Recognition of a family 2 glycosyltransferase by a nanobody

A lone aspartate on a strand marked the site on this family 2 glycosyltransferase from Bacillota, where it was the only acidic residue. All structures and binding effects described here were calculated, and none was measured.

Target sequence: MITSIVVLTYNELDKTKQCIDSLYKHTKRDDYELIIVDNGSSDGTKAYIQSLSDVIFIDNEKNQGFAKGCNQGLNVATGADVLFLNNDTVLTPNWLEPLRKALHETDQVAW

Starting nanobody, numbered sequentially along its chain: QVQLQESGGGLVQAGGSLRLSCAASGNISRFIIMGWYRQAPGKERELVASIFGRSDTNYADSVKGRFTISRDNAKNTVYLQMNSLKPEDTAVYYCAASNSPRQYGVTLPESRVSYWGQGTQVTVSS

The nanobody's CDR3 paired backbone to backbone with target F57 and D59, the aspartate. CDR2 gathered around target N75, in a helix, while CDR1 reached target I56, V76 and T78. Each variant was made from, and compared with, the best design so far, called the parent.

1. Q103R changed a CDR3 glutamine whose backbone hydrogen-bonded to the backbones of target F57 and D59. Predicted affinity was lower. The variant could not be placed reliably on the target, and since arginine offers the same backbone groups, the original contacts did not explain the loss.

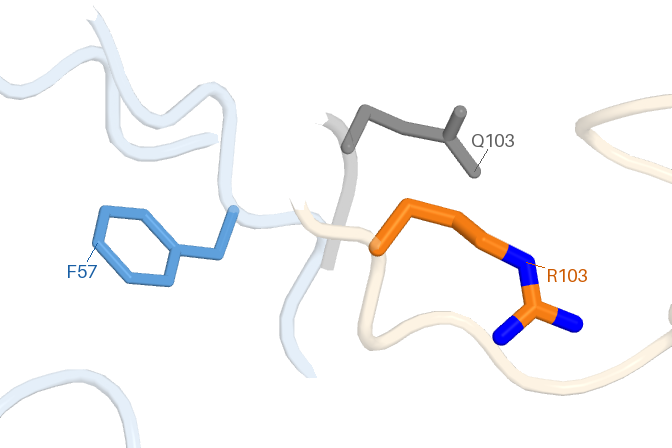
Q103R near target F57, with the old side chain in gray, the new one in orange and the target in blue. Dashes in these pictures mark polar contacts in a single prediction; some don't hold up in repeat predictions, and the text doesn't count them.

2. R54I was combined with Q103R. In CDR2, R54 had lain against target N75 and hydrogen-bonded to it and to the backbones of target L74 and A77. The pair was predicted to weaken binding, and its pose was uncertain. Isoleucine cannot make arginine's side-chain hydrogen bonds, but Q103R alone was already unfavorable.

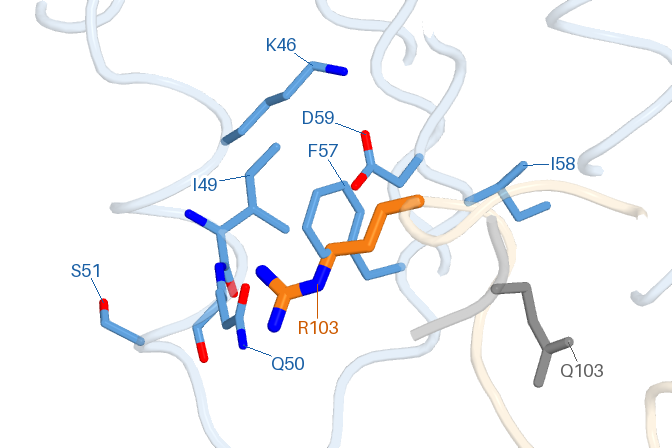
Q103R, overlaid on the earlier design's pose, near target Q50, F57, I58 and D59.

3. R54H shortened the same arginine, while Y104F removed the hydroxyl from a CDR3 tyrosine resting on target D59. Predicted affinity fell. No dependable pose emerged. Histidine may have been too short to reach the target backbone, although the two substitutions were not separated.

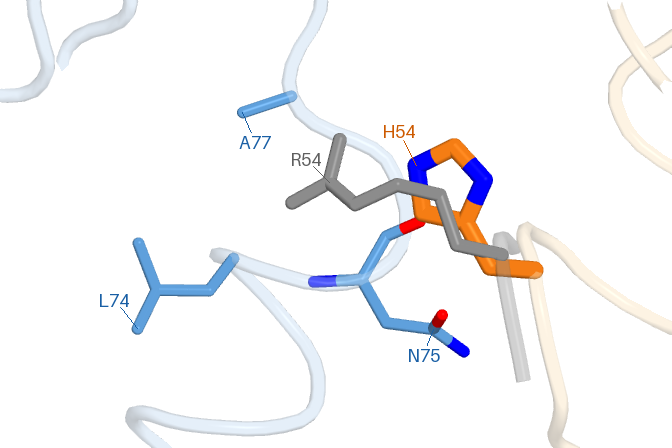
R54H beside target L74, N75 and A77.

4. R30S replaced a CDR1 arginine that hydrogen-bonded to the backbone of target V76 and leaned on target T78. This was predicted to weaken binding. The modelled position was unreliable, and serine probably lacked the length to supply either contact.

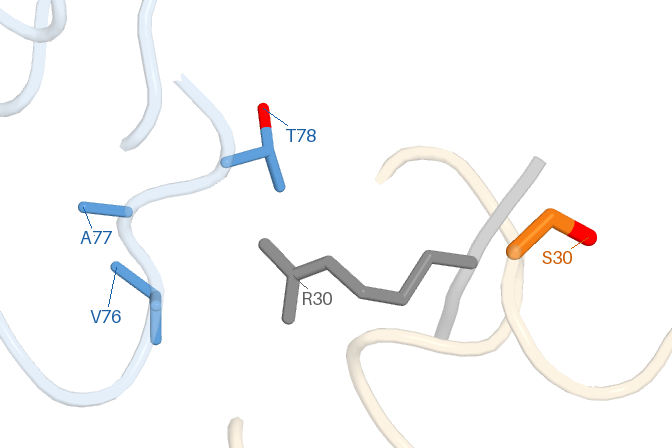
R30S beside target V76, A77 and T78.

5. F52L was paired with Q103R, again at the strand-pairing glutamine. F52, in CDR2, had packed against target I58 and V76, with a backbone hydrogen bond to target N75. The variant had lower predicted affinity and no well-defined pose. Because Q103R did likewise by itself, this said little about leucine.

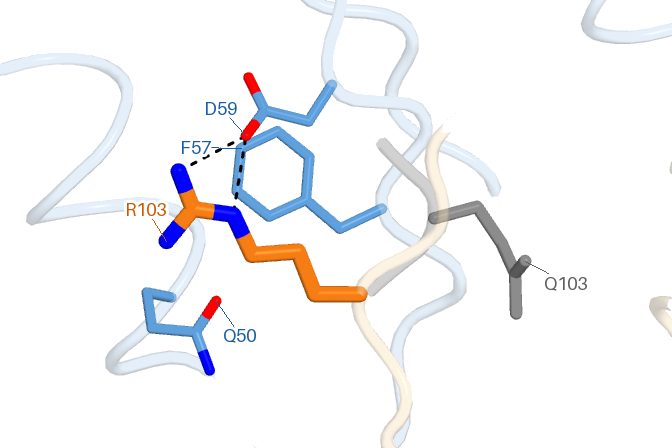
Q103R near target Q50, F57 and D59.

6. V106P altered a CDR3 valine that only grazed target Q72. Predicted affinity was higher, and this variant became the parent. The proline made no lasting contact with the target, so the benefit was presumably indirect: its ring restricts the backbone and may have steadied the neighboring strand-pairing segment.

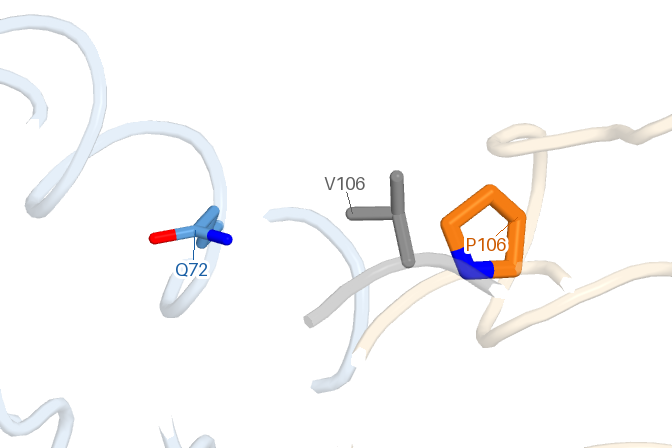
V106P near target Q72.

7. S29Y and S55E were introduced together. S29, in CDR1, had no persistent contact, whereas S55, in CDR2, hydrogen-bonded to target N75 through both backbone and side chain. Predicted affinity was much lower. The complex was poorly defined, and either larger side chain, or the combination, could have been responsible.

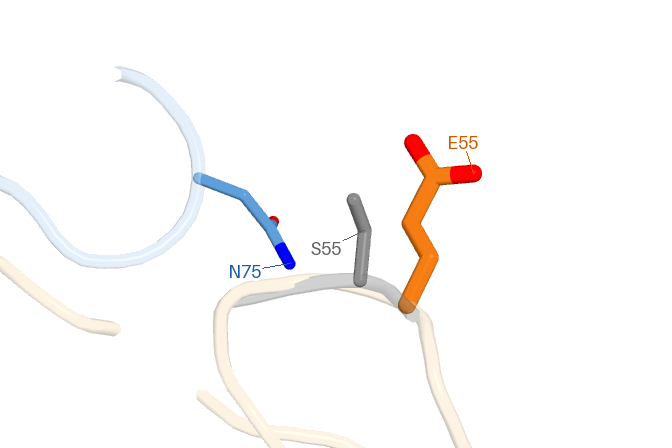
S55E beside target N75.

8. D56P replaced a CDR2 aspartate that just brushed target N75. It was predicted to weaken binding greatly, leaving no trustworthy pose. So slight a contact hardly explained this. The aspartate may have supported the shape of CDR2, or proline may have distorted it.

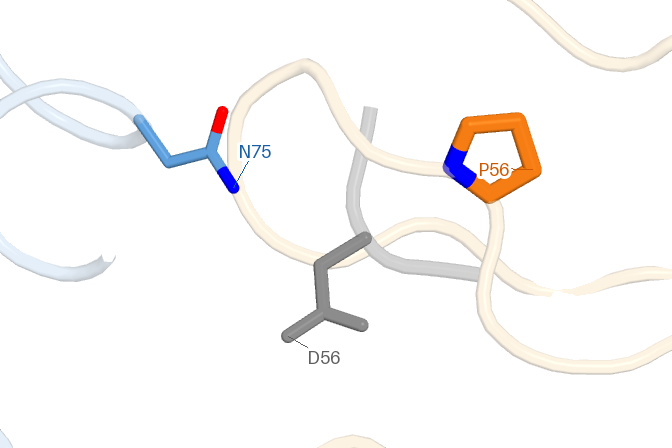
D56P near target N75.

9. F31Y added a hydroxyl to a CDR1 phenylalanine that had no regular contact with the target. Predicted affinity dropped sharply. The variant found no convincing position, and the interface offered no explanation. Possibly the ring packed within the nanobody, where a polar group was unwelcome.

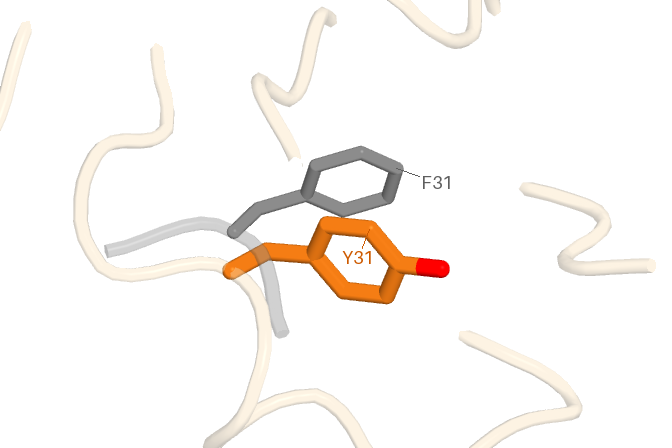
F31Y, with no target residue close enough to be drawn.

10. D56L and Q103F put hydrophobic side chains at the aspartate bordering target N75 and the glutamine paired with target F57 and D59. Together they were predicted to weaken binding markedly. The pose was doubtful. Either loop might have lost a polar group that helped to shape it.

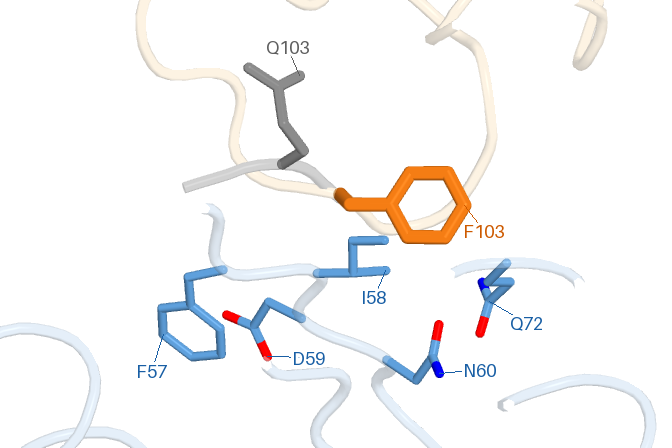
Q103F, overlaid on the earlier design's pose, near target F57, I58, D59, N60 and Q72.

11. F31Y and D56L were combined, at positions that made little or no contact with the target. Predicted affinity was far lower, with no settled pose. F31Y alone had been similarly costly, so the leucine's share remained unknown.

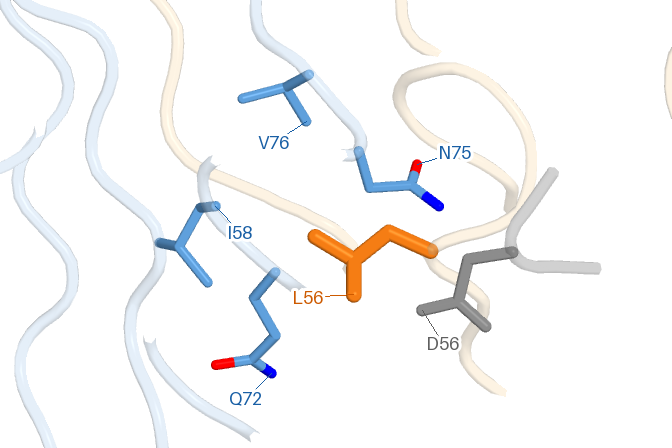
D56L near target I58, Q72, N75 and V76.

12. D56Y, at the margin of target N75, accompanied R102Y in CDR3. R102 had formed a salt bridge with target D59 and packed against target Q50, F57 and D59. The pair was predicted to weaken binding severely. No reliable complex was obtained. Tyrosine cannot form that salt bridge, a plausible cause, though D56Y may have contributed.

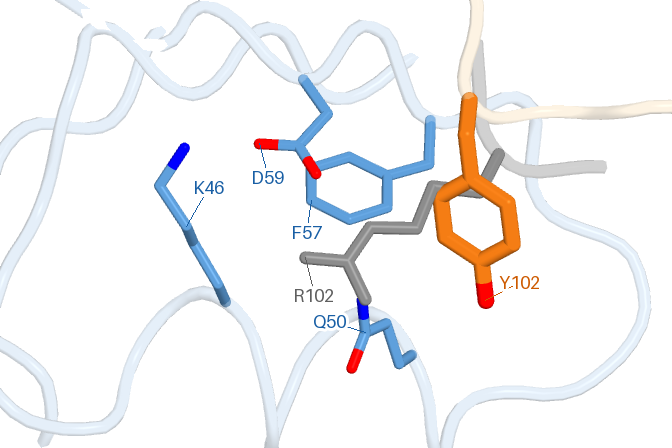
R102Y among target K46, Q50, F57 and D59.

13. Y104K exchanged the tyrosine lying on target D59 for a lysine. Predicted affinity was essentially unchanged, and the parent was retained. Lysine packed on the same aspartate without forming a salt bridge, which suggested that this contact did not require an aromatic ring.

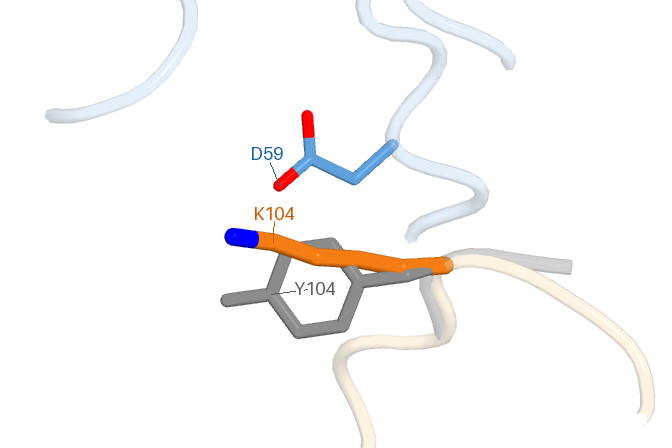
Y104K beside target D59.

14. F52L and S55E were brought together in CDR2, where F52 had covered target I58 and V76 and both residues hydrogen-bonded to target N75. Predicted affinity was much higher, and the variant became the parent. L52 kept the contact with target V76 but not I58. Both positions kept their backbone bonds to target N75, although the serine's side-chain bond was gone. Nanobody framework residue N73 gained a hydrogen bond to the backbone of target A77, so the smaller leucine may have let the nanobody settle differently. Neither substitution was tested alone, and their earlier setbacks may have come from the accompanying Q103R and S29Y.

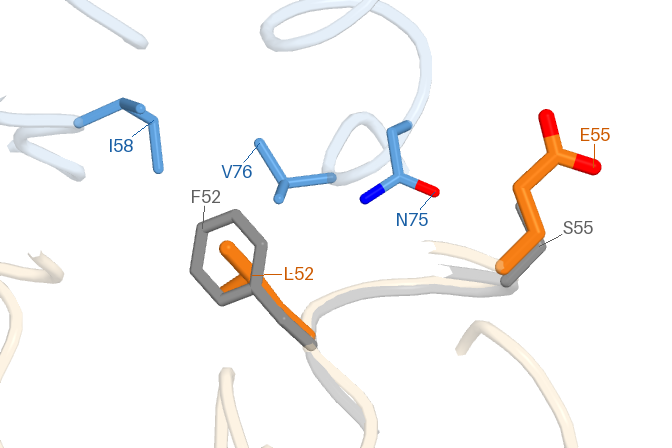
F52L and S55E beside target I58, N75 and V76.

15. D56P and R102Y were made in the new parent. D56 still skimmed target N75, while R102 hydrogen-bonded to target Q50, packed on target F57 and held its salt bridge with target D59. Predicted affinity fell steeply, and the placement was uncertain. Proline had been damaging alone in the previous parent, so the loss could not be assigned to the missing arginine.

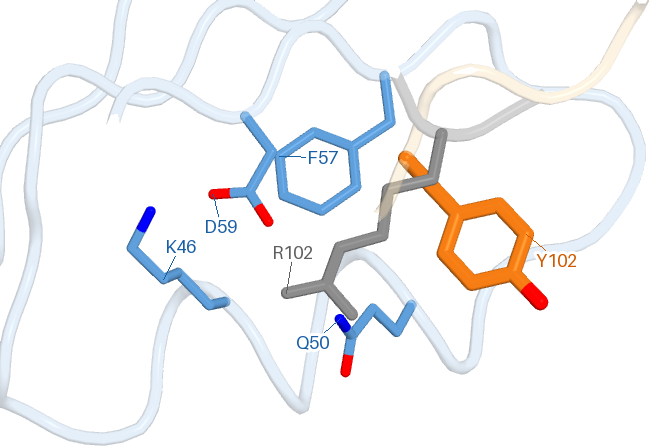
R102Y near target K46, Q50, F57 and D59.

16. R102N changed only the arginine that spanned target Q50, F57 and D59. It was predicted to weaken binding greatly. No credible pose remained. Asparagine is polar but short and neutral, so this position probably needed arginine's reach, charge or both, consistent with the tyrosine variants.

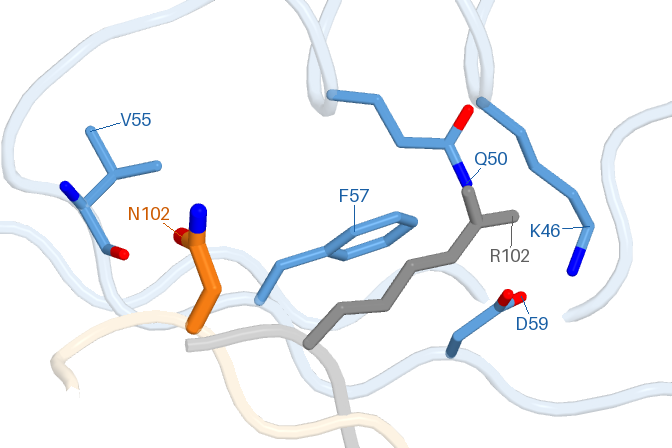
R102N among target K46, Q50, V55, F57 and D59.

The best design overall was variant 14, carrying F52L, S55E and V106P. Its predicted affinity was much higher than that of the starting nanobody, and its interface was modelled with confidence.

Final sequence: QVQLQESGGGLVQAGGSLRLSCAASGNISRFIIMGWYRQAPGKERELVASILGREDTNYADSVKGRFTISRDNAKNTVYLQMNSLKPEDTAVYYCAASNSPRQYGPTLPESRVSYWGQGTQVTVSS

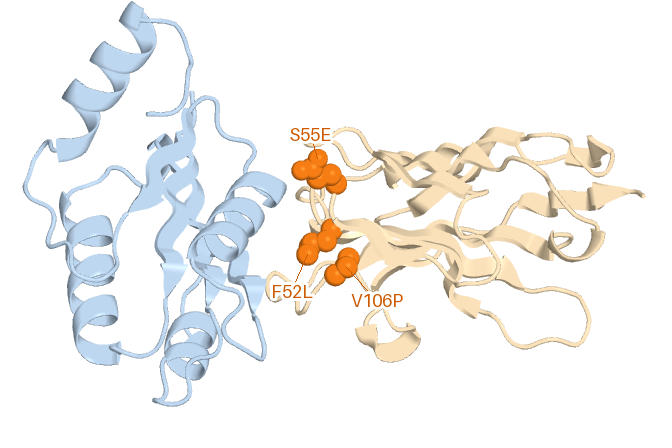
The final complex, with the target in pale blue, the nanobody in pale orange and the side chains that differ from the start as orange spheres.

For this target, the predictions favored backbone pairing of nanobody P101 and Q103 with the strand bearing target F57 and D59, together with a long, positive side chain at nanobody position 102 to engage target D59 and Q50. Around target N75 to T78, they favored long hydrogen-bond donors that could reach the backbone: R30 and, on less direct evidence, R54. Hydrophobic I32 and L52 covered target I56 and V76, with L52 and E55 supported only as a pair. Position 104 accepted tyrosine or lysine, and proline was preferred to valine at 106.

The predictions argued against shortening R30 or R102, against arginine at 103, and against F31Y and D56P. Every variant that replaced nanobody F31 or D56 had much lower predicted affinity, so even residues with little or no target contact could not be assumed free to change.